Mutating a nanobody against a glutaredoxin-like protein

The target is a glutaredoxin-like protein from Saccharomycetaceae: MIQRVFSRSIHYSRPAQNLNNVRLTLFSKANCGLCTKAKTVLSSVLEEDKYKDKVQLNLIDIDSPNNKEWWDKYCFDIPVLHIENNKSGEISKIFHKMTESEVKDGIHEME

The starting nanobody, numbered sequentially along its chain: QLQLVESGGGLVQAGGSMRLSCAASGTISSYAMGWHRQAPGKQRELVARIIDDDPIYDDSVKGRFTISRDNTKNTVYLQMNSLKVEDTAVYYCAASENTGLFSSRRYKYWGQGTQVTVSS

Predicted complex (target, then binder):
């Protein structure tokens, strides 16, 4: 009989969390180098098994005619990431540059 | 251990201006530096943050407040213009090592605060 021994704890190192309560919205525009970098970071985070299909990402193009209110708010701050708890309505934000670690920290603070 | 000391608070009429200073005990160039405020009965909130030369503001203060820093003096400033009664709060200077998050969470080093009171 062969039994695998885990060298690290198999208890819930990242406790089960209410990731379904977390919503991401990225405010961006075309021809924005920092926006492209932000999208790459977010894609990498959301491809991880922990987050995949659990944390939803909405993309908003602030140059779209339907998004004038977001253009007014963020046109000089793009890209902006909202990390929202959809039950409490609390929003945390990351501006301009972001890392995978910062995005993950923000997600965990909102769950 | 970075120590932060705020100064410049006090009483001011609505529509007035005030400049807060935050003296740091050491080099601040590698930190995110933020000004936070806490009004009575409310949660502490980040109102302005600077990383390198890249300032970001909460919507409630955009166009009225300016954060800046002088790395040679290890000092951070908050210029507050067009002050409103709603700006009344204790203002805290704080430093964070590793976060671009625009929230008061993850700030590790804190000053003792300076009271700003805006009267109508």
């Amino acid at each position: 009989m062969i039994q695998r021994v885990f060298s690290r704890s198999i208890h819930y190192s990242r406790p089960a969390q209410n990731l379904n309560n977390v919503r991401l919205t990225l405010f961006s525009k075309a021809n924005c180098g920092l926006c492209t970098k932000a999208k790459t970071v977010l894609s990498s985070v959301l491809e991880e098994d922990k987050y995949k299909d659990k944390v939803q990402l909405n993309l908003i193009d602030i140059d779209s005619p339907n998004n004038k209110e977001w253009w007014d708010k963020y046109c000089f701050d793009i890209p902006v990431l909202h990390i929202e708890n959809n039950k409490s309505g609390e929003i945390s934000k990351i501006f301009h540059k972001m890392t995978e670690s910062e995005v993950k920290d923000g997600i965990h603070e909102m769950e | 251990q970075l120590q932060l000391v705020e100064s410049g608070g006090g009483l001011v009429q609505a529509g007035g201006s005030m400049r807060l200073s935050c003296a740091a005990s050491g080099t601040i160039s590698s930190y995110a530096m933020g000004w936070h405020r806490q009004a009575p009965g409310k949660q502490r909130e980040l109102v302005a943050r600077i990383i390198d030369d890249d300032p970001i503001y909460d919507d409630s203060v955009k166009g009225r407040f300016t954060i800046s820093r002088d790395n040679t003096k290890n000092t951070v400033y908050l210029q507050m213009n067009s002050l409103k009664v709603e700006d009344t709060a204790v203002y805290y200077c704080a430093a964070s090592e590793n976060t671009g998050l625009f929230s008061s969470r993850r700030y590790k080093y804190w000053g003792q605060g300076t009271q700003v009171t805006v009267s109508s």

Every structure and outcome here is a computer prediction, with nothing measured in a lab.

1. In the binder's CDR3, T99 grazes target E102, while L101 rests against target I94, D105 and G106. Would T99->S/L101->I count as affinity maturation? Prediction: Yes, computed affinity improves, and both mutations carry forward. S99 still grazes E102, and I101 keeps I94 and D105 but leaves G106. Isoleucine may fit better beside the hydrophobic I94, though neither mutation is tested alone.

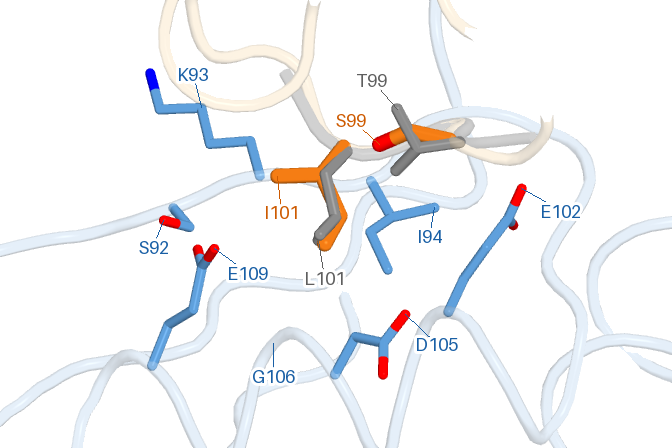
T99->S/L101->I near target I94, E102 and D105, with old side chains gray, new ones orange and target residues blue. Only one of the repeated predictions is pictured each time, with dashes for its possible hydrogen bonds; only those that persist from model to model count as bonds in the text.

2. Binder N98, also in CDR3, lightly touches target S101 and E102. Does N98->Y make the association less stable? Prediction: Yes, it is less stable than with the best design so far, so N98 stays. The tyrosine brushes only E102. Binder R105 gains a salt bridge to target E109, but binder I101 and R106 lose their packing against target D105 and E109, respectively. The ring may be shifting the loop.

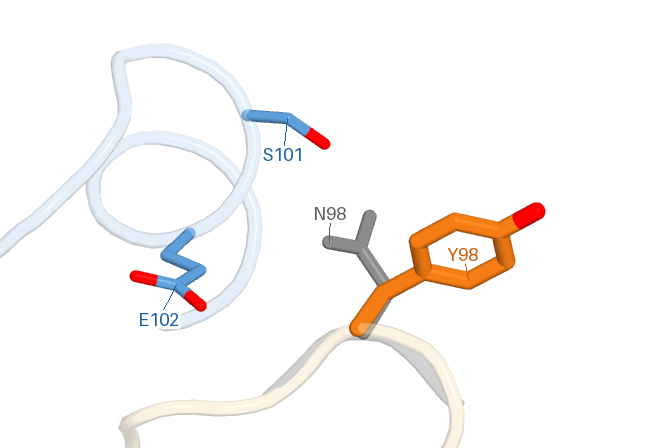
N98->Y beside target S101 and E102.

3. In the binder, I56 of CDR2 lies against target F95 and H96, and the backbone of G100 in CDR3 hydrogen-bonds to target E102. Is I56->W/G100->H expected to strengthen or weaken binding? Prediction: It weakens binding and is set aside. W56 retains only F95. H100 keeps the backbone bond, adds another hydrogen bond to E102 and packs against target K97 and E102. Binder I101 also reaches E102, while binder R106 loses its salt bridge to target D105. Added contacts need not improve a design, and either mutation could be responsible.

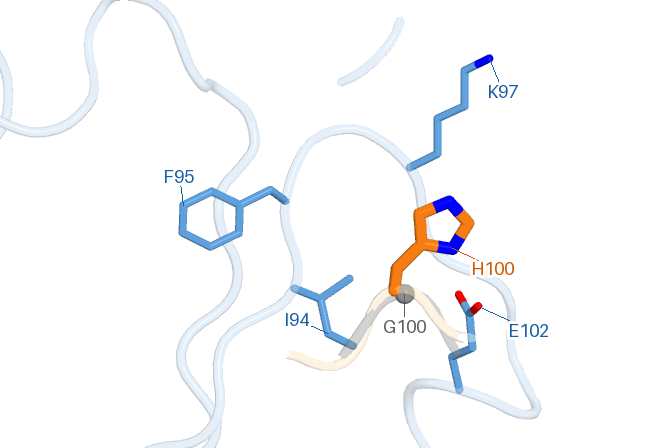
G100->H near target K97 and E102.

4. Binder F102 in CDR3 forms a backbone-to-backbone hydrogen bond with target K93 and nestles against K93 and F95. Does F102->V tighten or loosen the modelled complex? Prediction: It loosens it, so F102 stays. Valine keeps the same partners, but the salt bridge from binder R106 to target D105 disappears. The smaller side chain probably covers this target strand less fully than a ring does.

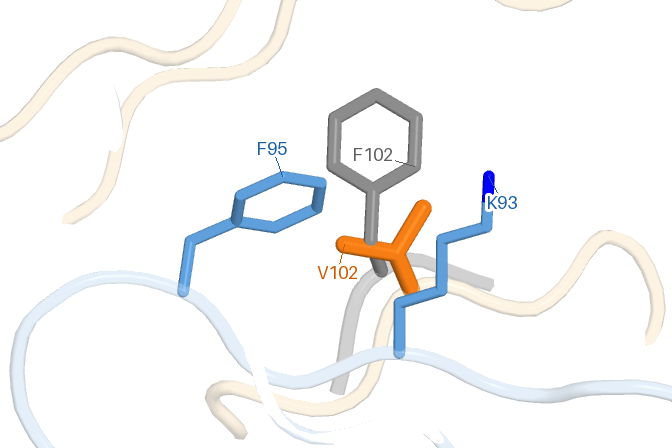
F102->V against target K93 and F95.

5. Binder R49 in CDR2 just reaches target F95, whereas R106 in CDR3 packs and forms salt bridges with target D105 and E109. What does R49->W/R106->Q do to binding? Prediction: It severely impairs binding, and both arginines stay. No reliable bound structure emerges. Removing positive charge beside an acidic helix could hurt, but this design cannot separate that from the change at position 49.

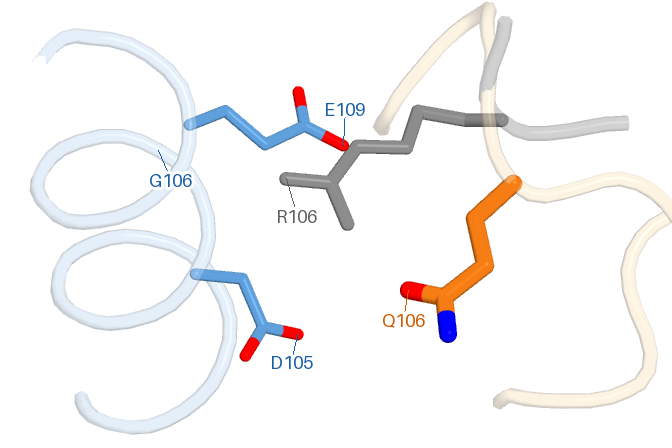
R106->Q overlaid on the earlier design's pose, near target D105, G106 and E109.

6. Binder I101 sits between I94 on a target strand and D105 on a target helix. Does I101->E compromise binding relative to the best design so far? Prediction: Yes, badly, and it is discarded. The binder can no longer be placed with confidence. A carboxylate here would probably be both partly buried against I94 and repelled by D105.

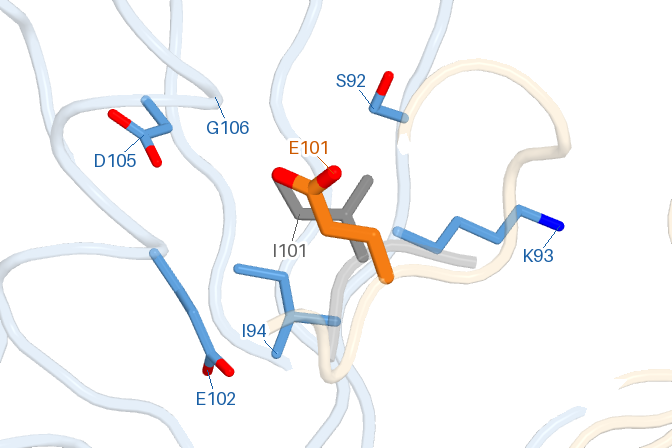
I101->E overlaid on the earlier design's pose, near target I94 and D105.

7. Binder R49 has only that glancing contact with target F95. Would R49->Y mature affinity? Prediction: No, it sharply erodes computed affinity, leaving the binding geometry uncertain, and R49 stays. So faint a contact does not explain the loss. The arginine may support the binder's own loops or supply useful charge.

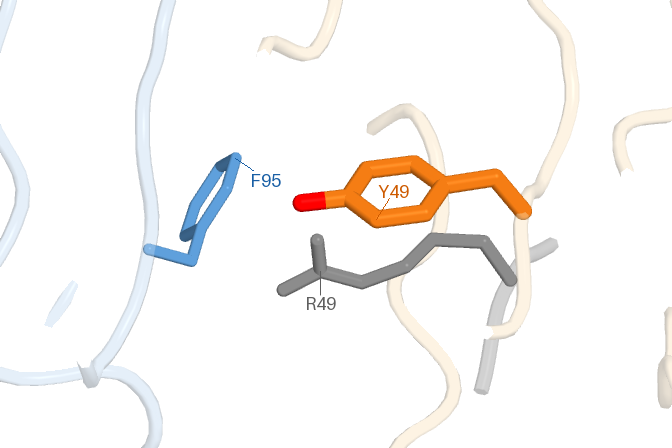
R49->Y beside target F95.

8. Binder R105 in CDR3 forms a salt bridge with target E90, while R49 skims target F95. Does R49->Y/R105->K destabilize the association? Prediction: Yes, greatly, and neither mutation is kept. There is no dependable complex to inspect. Since R49->Y is already very damaging alone, we learn little about the lysine.

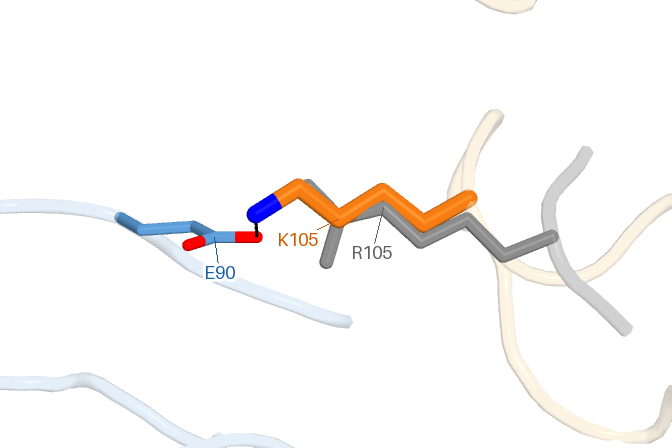
R105->K beside target E90.

9. Return to binder I101, tucked against target I94 and D105. Should I101->D strengthen or weaken binding? Prediction: It weakens binding drastically and is dropped. The binder finds no convincing position on the target. Aspartate likely brings the same charge problem as glutamate, with even less hydrocarbon for packing.

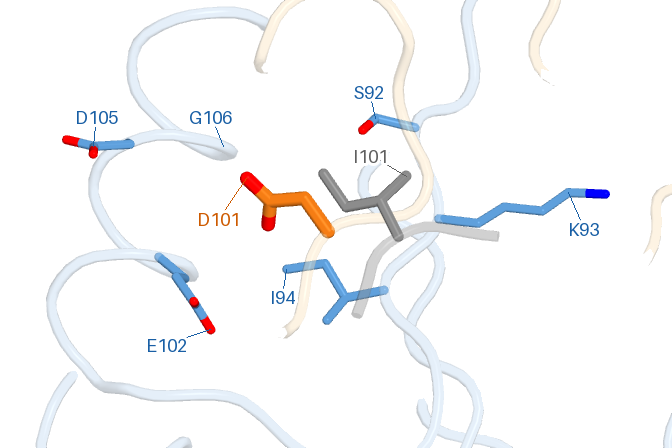
I101->D near target I94, E102 and D105.

10. Of binder I101's partners, target I94 is hydrophobic and target D105 is acidic. Does the positively charged I101->K tighten or loosen the modelled complex? Prediction: It loosens it greatly, with no trustworthy arrangement remaining, so I101 stays. Because both signs of charge fare badly, repulsion by D105 cannot be the whole story. The likelier common cause is lost hydrophobic packing.

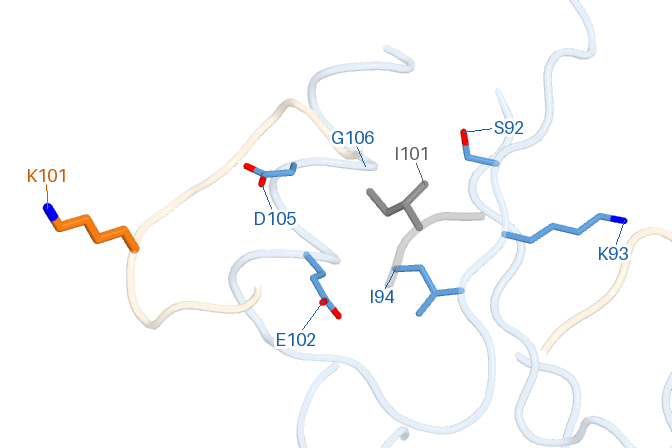
I101->K overlaid on the earlier design's pose, near target I94 and D105.

11. Binder S99 grazes target E102, and binder R105 pairs with target E90. How does S99->Y/R105->Y affect binding? Prediction: It strongly impairs binding and is not kept. The new contacts cannot be assigned reliably. Tyrosine cannot replace the salt bridge, and a ring at 99 may crowd the loop, but their separate effects are unknown.

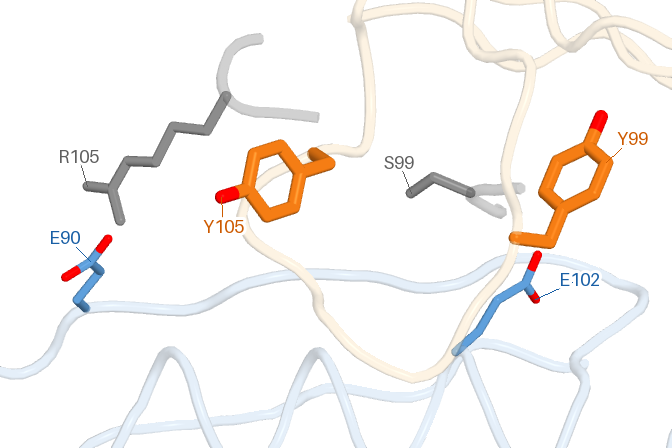
S99->Y/R105->Y overlaid on the earlier design's pose, with target E90 and E102.

12. The ring of binder F102 lies along target K93 and F95. Does F102->D compromise binding relative to the best design so far? Prediction: Yes, severely, and F102 is retained. Although aspartate could in principle pair with K93, no credible complex forms in the model. Together with the valine result, this suggests that the site favors a broad nonpolar surface.

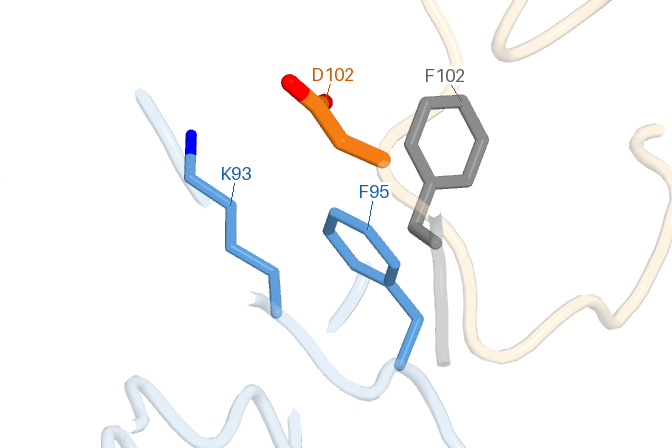
F102->D beside target K93 and F95.

13. Back in CDR2, binder I56 touches target F95 and H96. Would I56->V be an affinity-maturing mutation? Prediction: Yes, computed affinity rises, and V56 joins the best design so far. Valine keeps F95 and gives up H96, so the contacts alone do not explain the gain. A smaller branched side chain may let the surfaces settle together more easily.

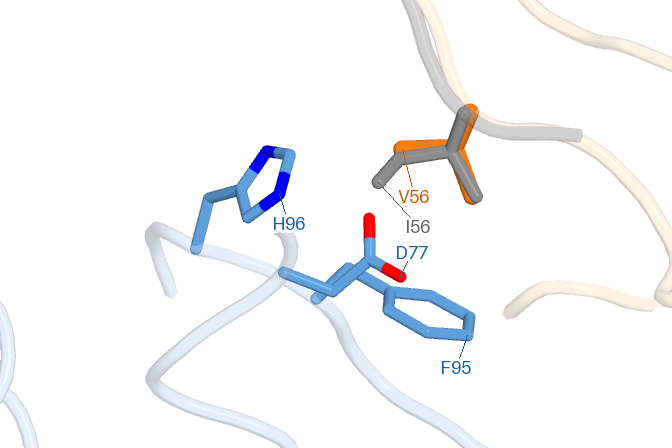
I56->V near target D77, F95 and H96.

14. Binder D54 in CDR2 leans on and hydrogen-bonds to target H96, while binder S99 brushes target E102. Does D54->Y/S99->F make the association less stable? Prediction: Yes, far less stable, and the pair is rejected. The binder's placement becomes uncertain. Losing the H96 bond could matter, as could an aromatic ring at 99, a feature shared with design 11.

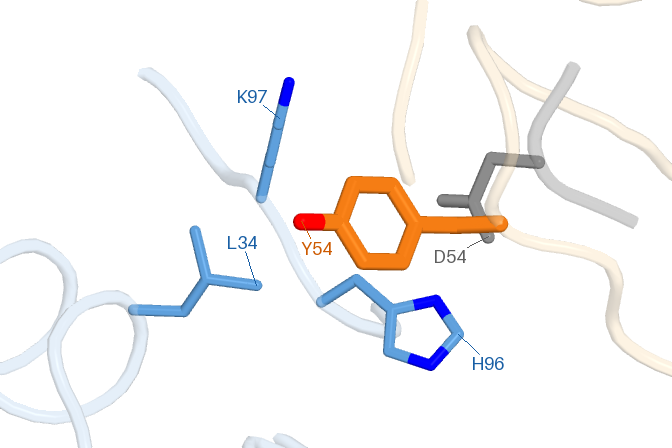
D54->Y near target L34, H96 and K97.

15. Binder S104 in CDR3 makes no consistent contact with the target. Is S104->T expected to strengthen or weaken binding? Prediction: Neither; binding stays about the same, and S104 remains. Threonine finds no lasting partner either, so its extra methyl group probably lies clear of the interface.

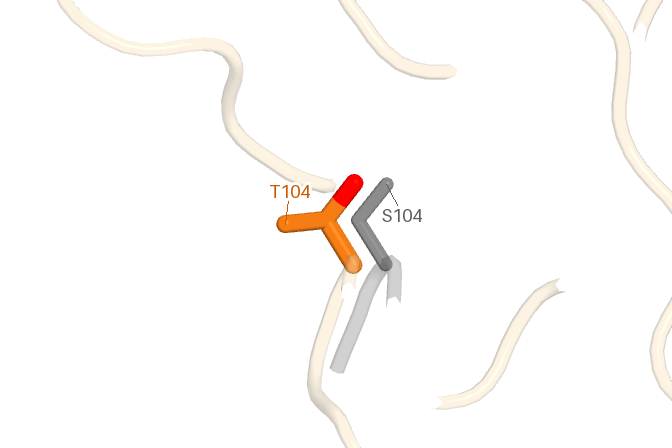
S104->T, with no target residue close enough to draw.

16. In the best design so far, binder R106 hydrogen-bonds to the backbone of target D105 and forms a salt bridge with target E109. Does R106->I tighten or loosen the complex? Prediction: Neither; it holds about as well, and R106 stays. Isoleucine makes no persistent target contact, so the arginine's bonds seem to add little, perhaps because water competes for them. That points suspicion in design 5 toward R49->W.

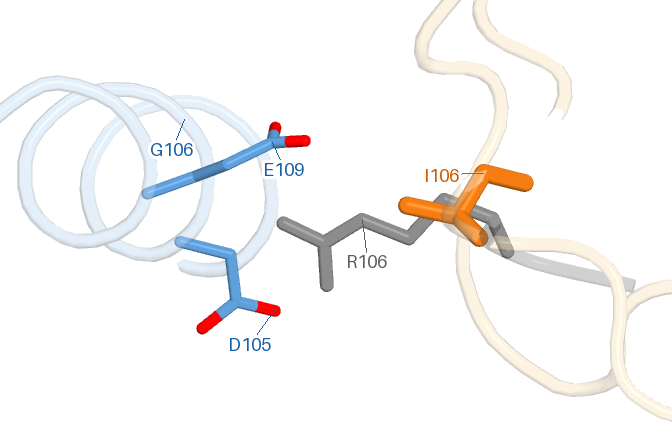
R106->I near target D105, G106 and E109.

17. Binder R49 skims target F95, while binder F102 covers target K93 and F95 and bonds to the K93 backbone. What does R49->K/F102->Y do to binding? Prediction: It impairs binding heavily and is discarded. Both mutations are chemically conservative, yet no well-defined complex results. Lysine may not reproduce arginine's hydrogen bonding, or the tyrosine hydroxyl may be hard to accommodate.

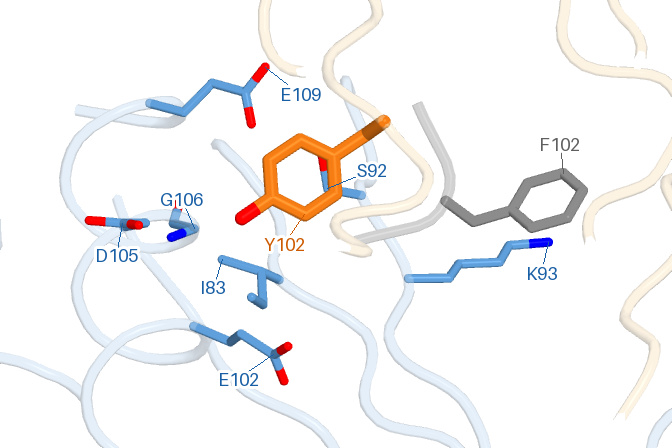
F102->Y overlaid on the earlier design's pose, with target residues including S92, K93 and D105.

18. Binder N98 grazes target E102, and binder G100 bonds to it through the backbone. Does N98->R/G100->R compromise binding relative to the best design so far? Prediction: No, it improves binding, and both arginines carry forward. R98 still only grazes E102, while R100 keeps the backbone bond and packs against target K97 and E102. In the binder's framework, D59 gains packing against target K73, and K62 gains a hydrogen bond to that residue's backbone. Extra packing and positive charge near the acidic helix may both help, but neither mutation can be credited alone.

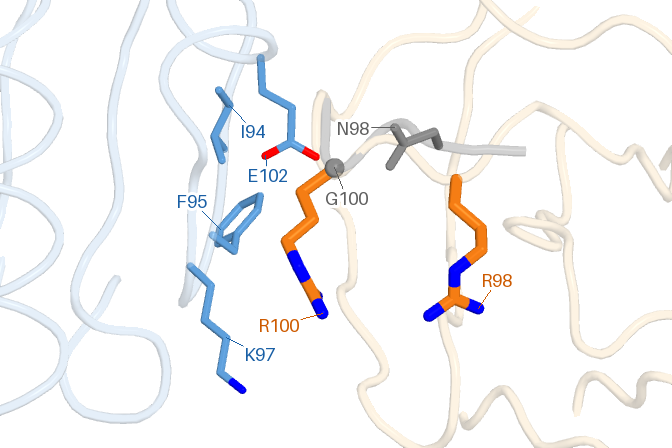
N98->R/G100->R near target K97 and E102.

19. Binder V56 rests on target F95, and binder R100 spans target K97 and E102, bonding to the latter through its backbone. Would V56->Y/R100->M mature affinity? Prediction: No, computed affinity falls steeply, and neither mutation is adopted. The structure is too uncertain to read contacts from. A ring at 56 may be too bulky, which would also fit design 3, though the lost charge at 100 could matter too.

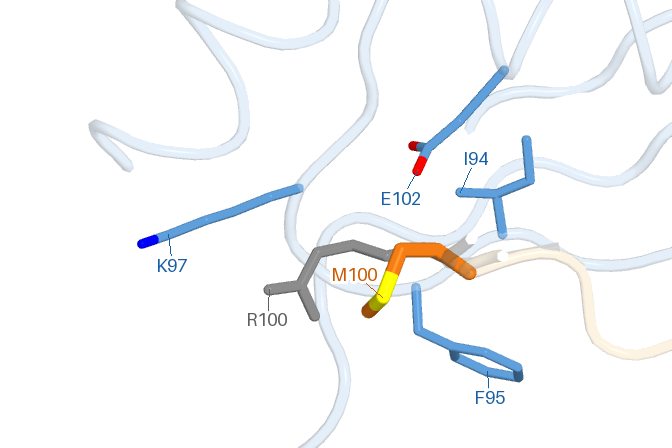
R100->M near target K97 and E102.

The best design overall is design 18, which carries I56->V/N98->R/T99->S/G100->R/L101->I and is predicted to bind far better than the start, with a confidently modelled interface.

Its sequence: QLQLVESGGGLVQAGGSMRLSCAASGTISSYAMGWHRQAPGKQRELVARIIDDDPVYDDSVKGRFTISRDNTKNTVYLQMNSLKVEDTAVYYCAASERSRIFSSRRYKYWGQGTQVTVSS

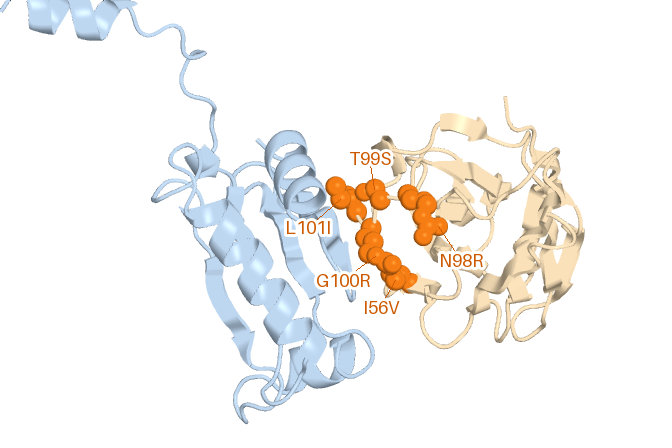
The whole final complex, with the target pale blue, the binder pale orange and side chains that differ from the start as orange spheres.

So what does this target want from a binder? The predictions favor nonpolar packing along the target strand from K93 to F95: isoleucine at binder position 101, phenylalanine with its backbone hydrogen bond at 102, and a compact valine at 56. They also favor arginines at 98 and 100, tested as a pair, near target E102, and keeping binder R49 despite its slight contact.

Around that core, the model pairs binder D54 with target H96, D59 with target K73, K62 with target D77 and R105 with target E90, although none is tested alone. Binder positions 104 and 106 tolerate the single mutations tried.

The predictions argue against either charge at binder position 101, valine or aspartate at 102, and tyrosine at 49 or 98. Aromatic rings at 56 and 99 also look unfavorable, though that evidence comes only from paired mutations.